Student: The target is protein-tyrosine-phosphatase: MIHVLFVCLGNICRSPMAEGLFKKAVADSGLENKIQVDSAATGTWNLGNAPHEGTQRVLAKHGIDFSEMRARKITQADFTENDYVIGMDAENMADLESFDQGEATVKSLMSFVPDKQEASVPDPYYTGNFDETERLVSEGCHYLLETIKKDYQL

The starting binder is: QRLVELLLKNDPLFRKWAMKMYNERQAQQGIQPQQFSEEEEEEELLKFFETLSPEEQDDFMRIMRRARKYEEEERRRQQ

Folding the sequences together gives this model.
Amino acid sequence: MIHVLFVCLGNICRSPMAEGLFKKAVADSGLENKIQVDSAATGTWNLGNAPHEGTQRVLAKHGIDFSEMRARKITQADFTENDYVIGMDAENMADLESFDQGEATVKSLMSFVPDKQEASVPDPYYTGNFDETERLVSEGCHYLLETIKKDYQL
Amino acid sequence: QRLVELLLKNDPLFRKWAMKMYNERQAQQGIQPQQFSEEEEEEELLKFFETLSPEEQDDFMRIMRRARKYEEEERRRQQ
């Protein structure tokens, strides 16, 4: 079982969106019995909360169930339990450096996208633009899945 | 704490985002939005901040700094 963890500051906007959209991409590829997906927060502000309404709208549009998603804090154990730990921006990556990353692949989501390796996924909590964030997250998830399929010869 | 009080009084962007975060937390608890005068807002937001744990206070301030960064980036794009 391959374990993928998405992280962002609050675990209500970007990382639950990525979790849901990536789960759908995995299922659409027939890989749901090989790849498990989760998300977590680097901060504490939103712990216990459901996804932001904007993220809920995106997930509902794709028929993705978010009813059990709740913000949780990343822990040291996440780096031993996950094969991939994926941040959304430079601040997330800096926060992740405070952990012993072990053998996990710790990279930003956009680093998987050709010609966009330096880009960040914009935080729609501040921009208000969930559609822009969705486009970037979807693109990143596509290439992440392609990378995983190549790495594990799936 | 005195810095937060000064920012709430004198910085409209800080007050805007502080009020947004306050209202989100209240909605989370099932509390209906209230209308406040400007002076009532400042007092309520300061009390709210003071009830936060030290870790939550740090996160609150991190969110405020990110809000300013995003607003500044948006302003540059319009130039």
């Amino acid at each position: 079982m391959i374990h993928v963890l998405f992280v962002c500051l609050g675990n209500i906007c970007r990382s639950p969106m990525a979790e849901g959209l990536f789960k759908k991409a995995v299922a659409d590829s027939g890989l749901e019995n090989k790849i498990q997906v989760d998300s977590a927060a680097t901060g504490t502000w939103n712990l216990g909360n459901a996804p932001h309404e904007g993220t809920q709208r995106v997930l509902a549009k794709h028929g993705i169930d978010f009813s059990e998603m709740r913000a949780r804090k990343i822990t040291q154990a996440d780096f031993t339990e996950n094969d991939y730990v994926i941040g959304m921006d430079a601040e997330n990556m800096a926060d992740l450096e405070s952990f012993d990353q072990g053998e996990a692949t710790v990279k930003s989501l956009m680093s998987f996208v050709p010609d966009k390796q330096e880009a960040s996924v914009p935080d729609p909590y501040y921009t208000g633009n969930f559609d822009e964030t969705e486009r970037l997250v979807s693109e990143g998830c596509h290439y992440l899945l392609e990378t995983i399929k190549k790495d594990y010869q799936l | 704490q005195r810095l937060v009080e000064l920012l709430l009084k004198n910085d409209p962007l800080f007050r805007k985002w502080a009020m947004k975060m306050y209202n989100e937390r209240q909605a989370q608890q099932g509390i209906q939005p209230q209308q406040f005068s400007e002076e009532e807002e400042e007092e309520e937001l300061l009390k709210f901040f003071e009830t936060l744990s030290p870790e939550e206070q740090d996160d609150f301030m991190r969110i405020m700094r990110r809000a300013r960064k995003y607003e500044e980036e948006e302003r540059r794009r319009q130039q």

Tutor: All structures and effects on binding here are computed predictions, not measurements.

Student: What happens with glutamine in place of the binder's Arg66 and histidine in place of Glu71?

Tutor: The design is more likely to bind, by the model, and becomes the parent sequence. Arg66 forms salt bridges with target Asp89, Glu91 and Asp123, but lies near target Arg14. Gln66 gives up the bridges and still rests against target Glu91 and Tyr126. Relief of charge repulsion may help, though the substitution at 71, outside the interface, could contribute.

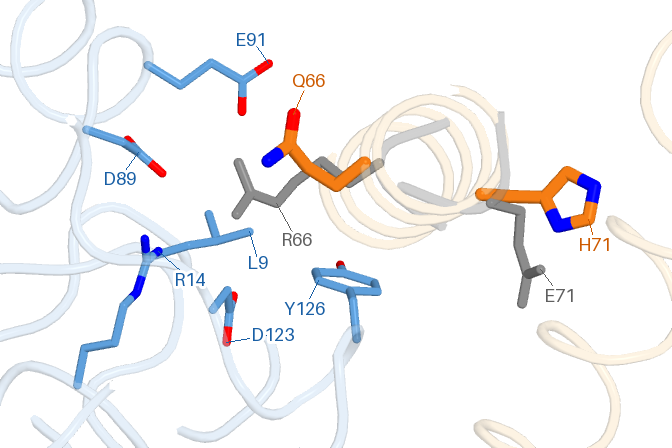
Glutamine replaces Arg66 and histidine replaces Glu71 (old side chains gray, new orange), with target Arg14, Glu91 and Tyr126 in blue. Here and below, any dashes link polar atoms that lie close in one sampled model; the text counts only contacts that most of the models share.

Student: And valine in place of Trp17, tyrosine in place of Leu52 and alanine in place of Ile63?

Tutor: Binding is far less likely, by the model, which finds no reliable placement. The original residues cover target Trp45, Tyr125 and Tyr126, so shrinking two and enlarging the other may spoil the fit around those rings.

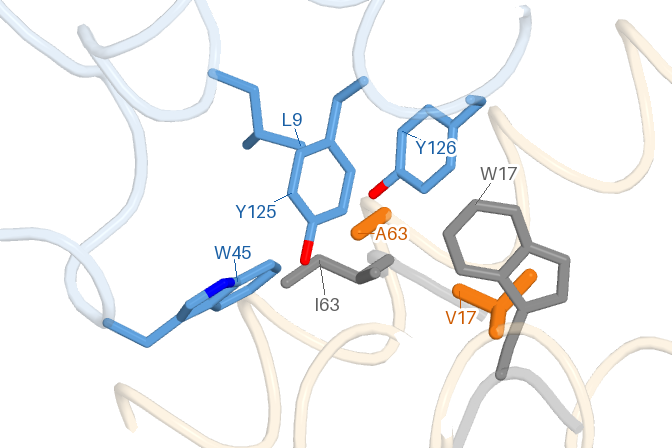
Alanine replaces Ile63 and valine replaces Trp17, with target Trp45, Tyr125 and Tyr126.

Student: What about glutamine in place of Trp17, glutamate in place of Gln35 and isoleucine in place of Gln66?

Tutor: The model rates it about as likely to bind, so the parent sequence stays. Gln17 trades aromatic packing for a hydrogen bond to target Tyr125, Ile66 keeps glutamine's partners, and loop position 35 makes no lasting contact.

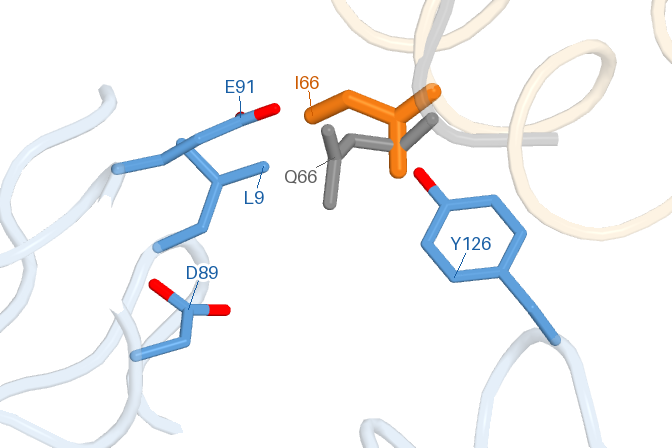
Isoleucine replaces Gln66 beside target Glu91 and Tyr126.

Student: Valine in place of Lys20, leucine in place of Arg25 and arginine in place of Gln66?

Tutor: That is much less likely to bind, by the model. In the binder's second helix, the shorter Val20 hardly reaches target Tyr125, and Leu25 loses target Trp45. Arg66 regains its salt bridges but again approaches the positive target Arg14.

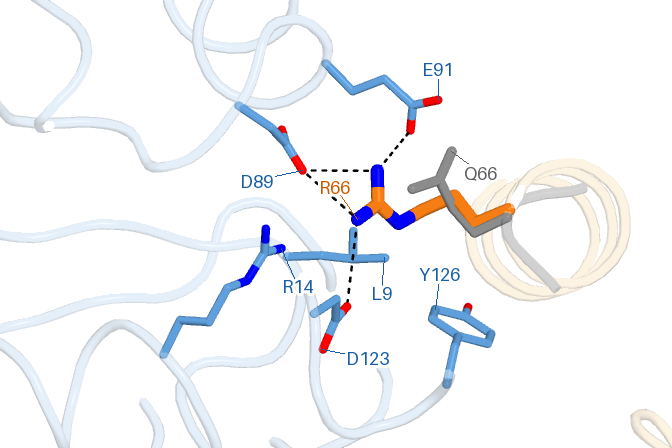
Arginine replaces Gln66 among target Arg14, Asp89, Glu91 and Asp123.

Student: Suppose we have glutamate in place of each of Leu6, Gln66 and Arg75.

Tutor: Predicted binding becomes less likely. Positions 6 and 75 are off the interface, while Glu66 brings a negative charge near target Glu91, suggesting repulsion. Binder Tyr70 also loses its packing against target Asp123.

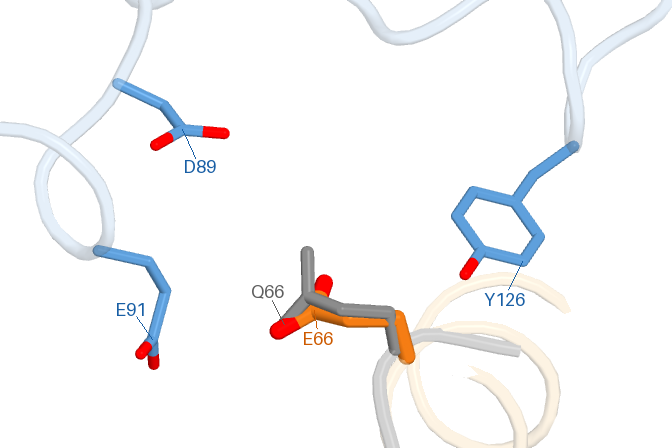
Glutamate replaces Gln66 near target Asp89, Glu91 and Tyr126.

Student: How about isoleucine in place of Trp17 and arginine in place of Gln66?

Tutor: By the model, this design is far less likely to bind. Ile17 loses tryptophan's hold on target Tyr125 and Tyr126, and Arg66 returns beside target Arg14. Either could hurt.

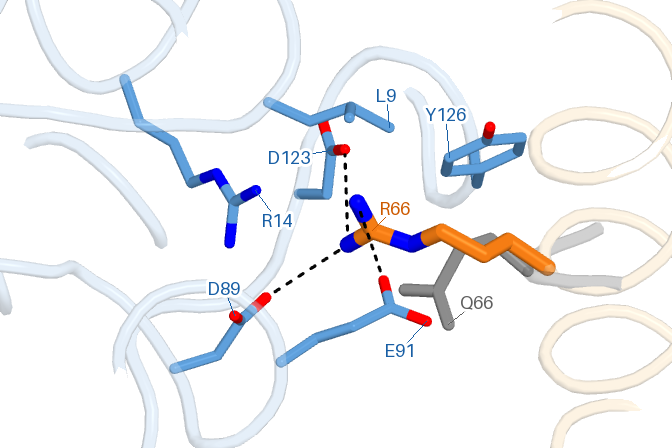
Arginine replaces Gln66 near target Leu9, Arg14, Glu91 and Tyr126.

Student: And isoleucine in place of both Trp17 and Gln66, with glutamate in place of Asp58?

Tutor: Again the model makes binding far less likely. Ile66 keeps the same neighbours, and Glu58 has no stable contact. Ile17 loses both target tyrosines, and binder Lys20 slips off target Tyr125. Since Ile66 is tolerated alongside Gln17, suspicion falls on Ile17.

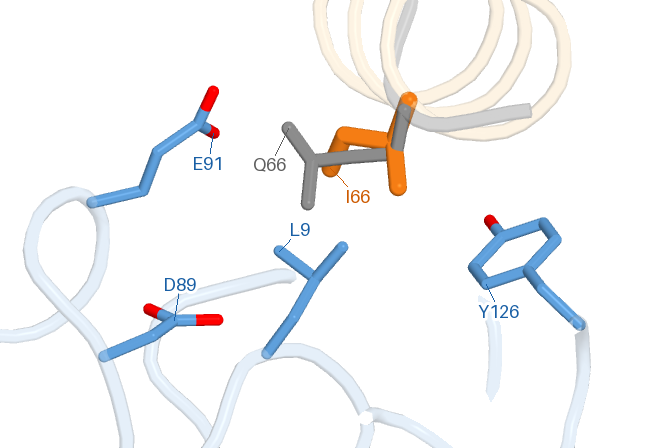
Isoleucine replaces Gln66, with target Leu9, Glu91 and Tyr126.

Student: What of glycine in place of Glu55 and glutamate in place of Ile63?

Tutor: It is much less likely to bind, by the model, and its position is uncertain. Ile63 lies against target Trp45 and Tyr126, where burying a charge is probably costly. Glycine removes a side chain touching target Thr44 and may loosen the binder's fourth helix.

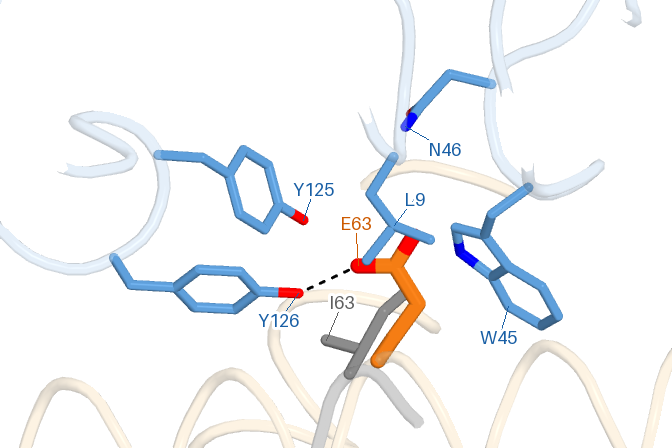
Glutamate replaces Ile63, with target Trp45, Tyr125 and Tyr126.

Student: Arginine in place of Lys20, methionine in place of Ile63 and isoleucine in place of Gln66?

Tutor: This design is more likely to bind, by the model, and all three substitutions enter the parent sequence. Arg20 hydrogen-bonds to the backbone of target Tyr125. Flexible Met63 spans target Trp45 and Tyr125, keeping the backbone hydrogen bond to target Tyr126, while Ile66 packs as glutamine does. Their separate contributions are unclear.

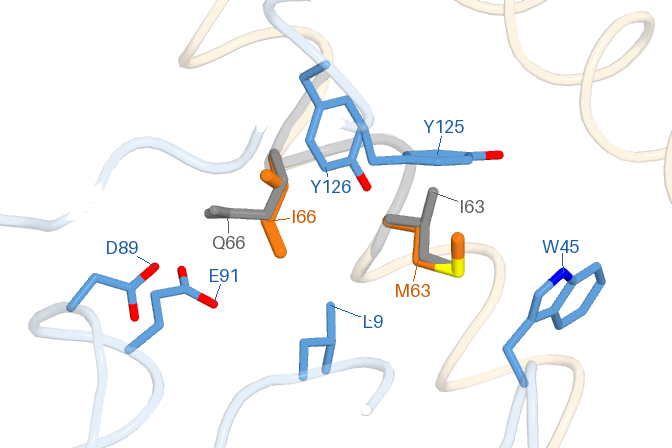
Methionine replaces Ile63 and isoleucine replaces Gln66, beside target Trp45, Glu91, Tyr125 and Tyr126.

Student: What about tyrosine in place of Arg62 and phenylalanine in place of both Ala67 and Tyr70?

Tutor: The model finds binding far less likely and offers no dependable arrangement. The substitutions remove the charge that pairs with target Asp95 and the hydroxyl that probably bonds to the backbone of target Asp123. Phe67 may also crowd target Tyr126.

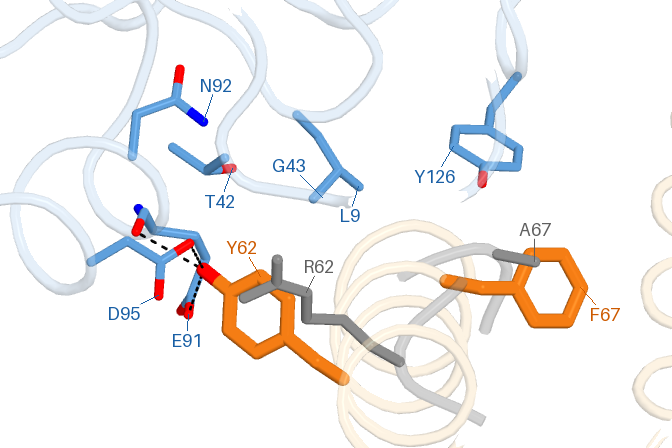
Tyrosine replaces Arg62 and phenylalanine replaces Ala67, with target Leu9, Asp95 and Tyr126.

Student: Then arginine in place of Trp17, leucine in place of Phe48 and tryptophan in place of Met63?

Tutor: Binding is predicted to be much less likely. Trp63 reaches more of the target, including Leu9 and Gly10, but Arg17 loses the target tyrosines and Leu48 only grazes target Trp45. Extra bulk at one position apparently cannot offset those losses, and might itself fit poorly.

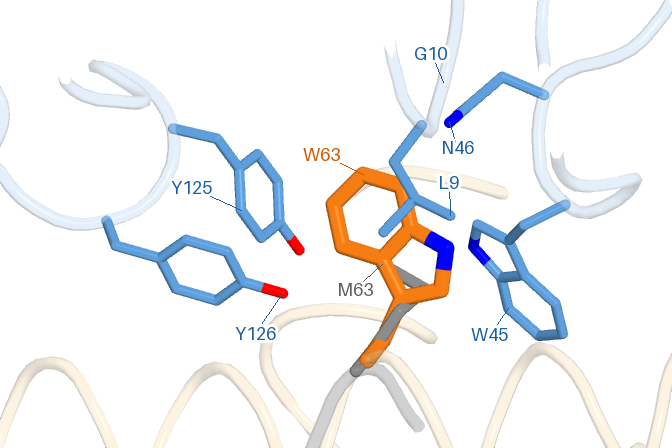
Tryptophan replaces Met63 among target Leu9, Gly10, Trp45, Tyr125 and Tyr126.

Student: Serine in place of Gln28, tryptophan in place of Ile66 and valine in place of Ala67?

Tutor: That is far less likely to bind, by the model, with no trustworthy complex to inspect. Gln28 only brushes target Asn49, whereas Ile66 and Ala67 both sit against target Tyr126, so crowding there seems plausible.

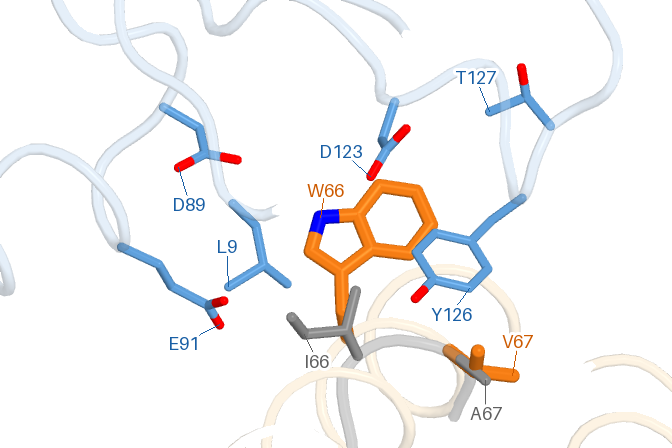
Tryptophan replaces Ile66 and valine replaces Ala67, with target Glu91 and Tyr126.

Student: And alanine in place of Leu6, glutamine in place of Trp17 and leucine in place of Glu56?

Tutor: Binding is more likely, by the model, and this becomes the parent sequence. Glu56 scarcely meets target Trp45, while nonpolar Leu56 settles against both it and target Thr44, a plausible source of the gain. Gln17 only skims the target tyrosines, but binder Arg20 now leans on target Tyr125. Ala6 stays outside the interface.

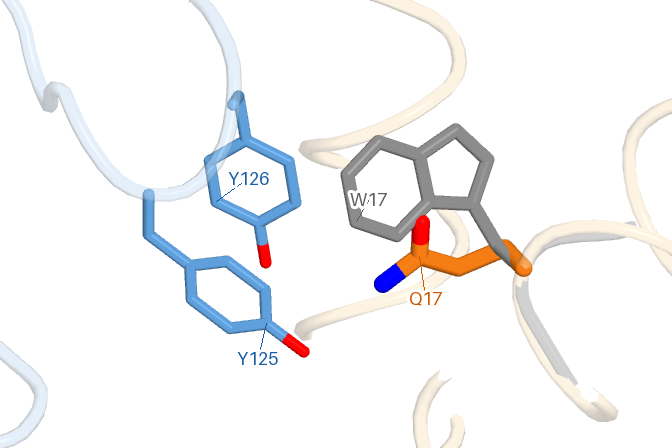
Glutamine replaces Trp17 near target Tyr125 and Tyr126.

Student: What happens with glutamate in place of both Leu56 and Met63?

Tutor: The design is far less likely to bind, the model predicts. Both positions lose their packing against target Trp45. Glu63 adds a hydrogen bond to target Tyr126, seemingly poor compensation for the lost nonpolar cover.

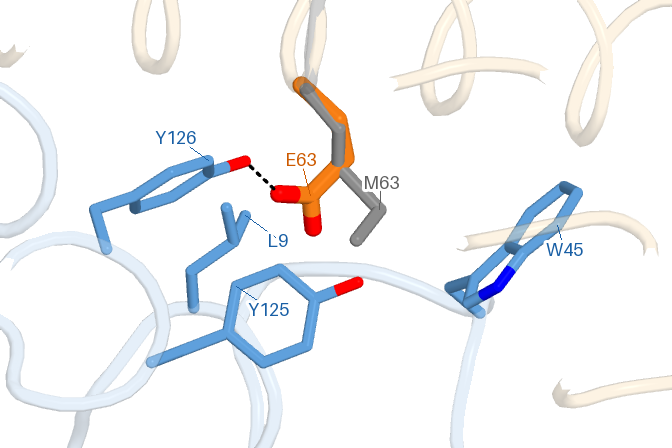
Glutamate replaces Met63, with target Trp45, Tyr125 and Tyr126.

Student: Phenylalanine in place of Arg25, tryptophan in place of Phe60 and tyrosine in place of Arg65?

Tutor: By the model, it is less likely to bind. Arg25 lies along target Trp45 and hydrogen-bonds to its backbone, whereas Phe25 hardly touches it. Tyr65 gives up a salt bridge to target Glu91, and Trp60 simply retains contact with target Trp45. The lost arginine interactions may explain the decline.

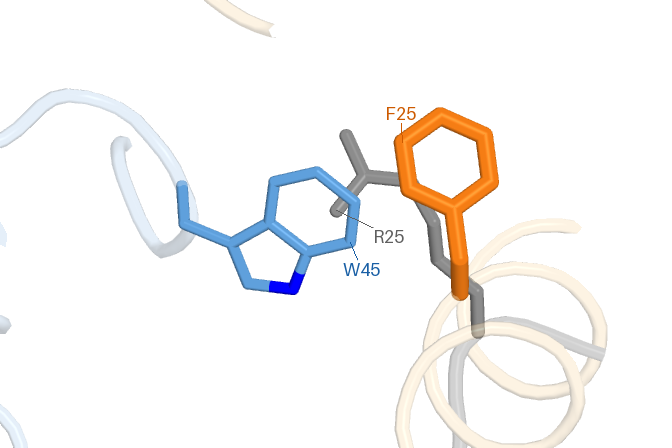
Phenylalanine replaces Arg25 near target Trp45.

Student: How about aspartate in place of Glu24 and glycine in place of Leu52?

Tutor: Predicted binding becomes far less likely. The shorter Asp24 keeps a hydrogen bond to target Tyr125 but no longer packs there. Gly52, in a loop, loses target Trp45, and binder Leu56 comes off target Thr44. Packing seems to matter even when hydrogen bonding survives.

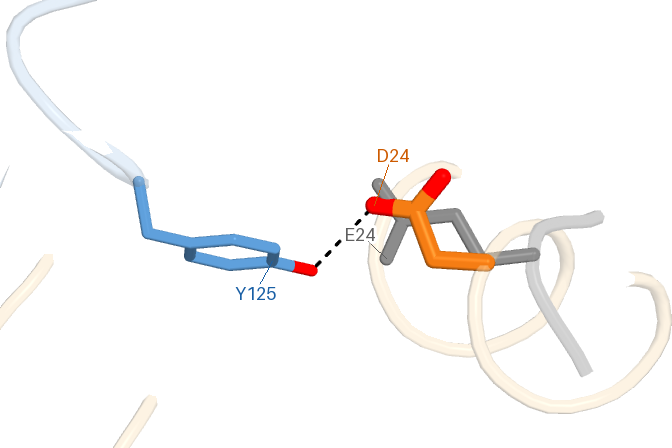
Aspartate replaces Glu24 beside target Tyr125.

Student: Histidine in place of Gln17, leucine in place of Met21 and tryptophan in place of Tyr70?

Tutor: The model judges this much less likely to bind. Trp70 leaves target Asp123 and hydrogen-bonds to the backbone of target Tyr126 instead. His17 has no lasting contact, Leu21 still meets target Trp45, and binder Met63 loses target Tyr125. These shifts may add up.

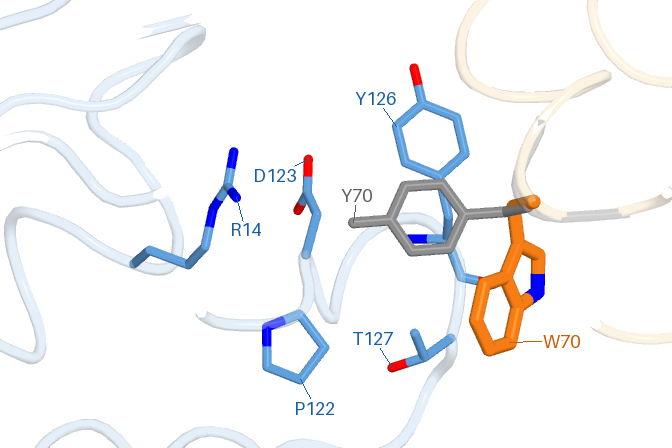
Tryptophan replaces Tyr70 near target Asp123, Tyr126 and Thr127.

Student: What about lysine in place of Arg20, glutamate in place of Leu56 and tyrosine in place of Met63?

Tutor: It is less likely to bind, by the model. Lys20 preserves arginine's contacts, and Tyr63 adds packing against target Leu9 and a hydrogen bond to target Asn46. Glu56 loses leucine's fit against target Thr44 and Trp45, the most visible possible cause.

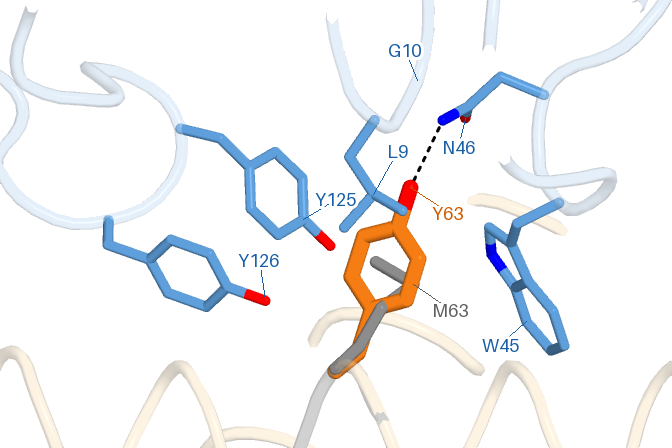
Tyrosine replaces Met63 among target Leu9, Trp45, Asn46 and Tyr125.

Student: And valine in place of Arg25 with methionine in place of Leu52?

Tutor: Binding is about equally likely, by the model, and the parent sequence stays. Met52 maintains packing against target Trp45, while Val25 nearly loses it. The contacts do not explain why that loss is tolerated here.

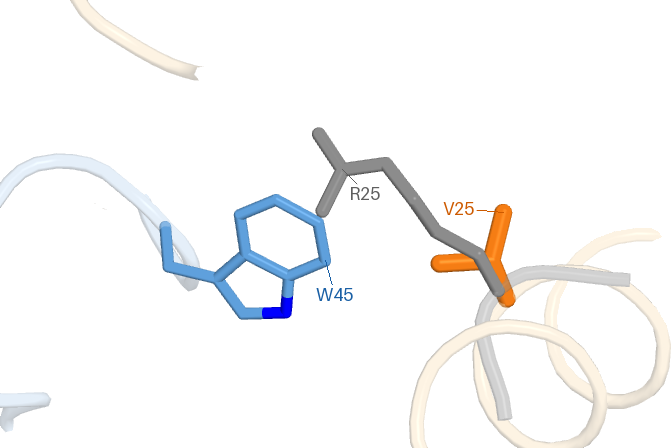
Valine replaces Arg25 near target Trp45.

Student: Which design is best overall?

Tutor: The one carrying Ala6, Gln17, Arg20, Leu56, Met63, Ile66 and His71. By the model, it is far more likely to bind than the starting binder. Its sequence is: QRLVEALLKNDPLFRKQAMRMYNERQAQQGIQPQQFSEEEEEEELLKFFETLSPELQDDFMRMMRIARKYHEEERRRQQ

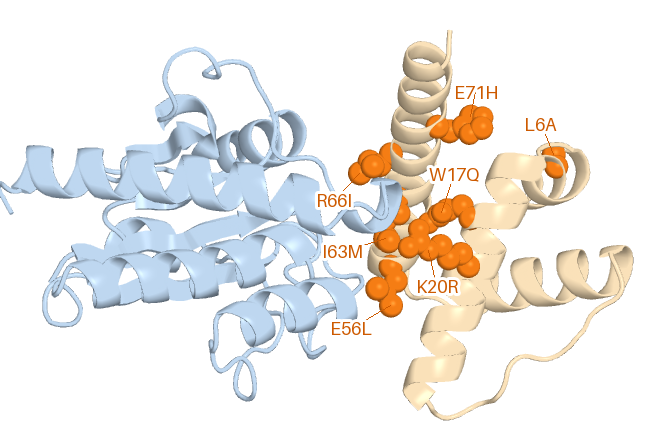
The final complex shows the target in pale blue and the binder in pale orange, with side chains that differ from the start as orange spheres.

Student: So what does this target want from a binder?

Tutor: The predictions favor close packing around target Trp45, Tyr125 and Tyr126, though grouped substitutions leave individual roles inferred. Binder Met21, Phe48, Leu52, Leu56, Phe60 and Met63 give the tryptophan a nonpolar surround. Long polar side chains at binder positions 20 and 24 both pack against and hydrogen-bond to target Tyr125. Target Tyr126 appears to suit an uncharged, medium-sized binder residue at 66, a small one at 67 and tyrosine at 70. Binder Asp59 hydrogen-bonds to target Thr44, and binder Arg62 and Arg65 pair with target Asp95 and Glu91.

The predictions disfavor designs with glutamate at binder position 56 or 63, either charge at 66, isoleucine at 17, extra bulk at 66 and 67, or shortened side chains at 24 and 52.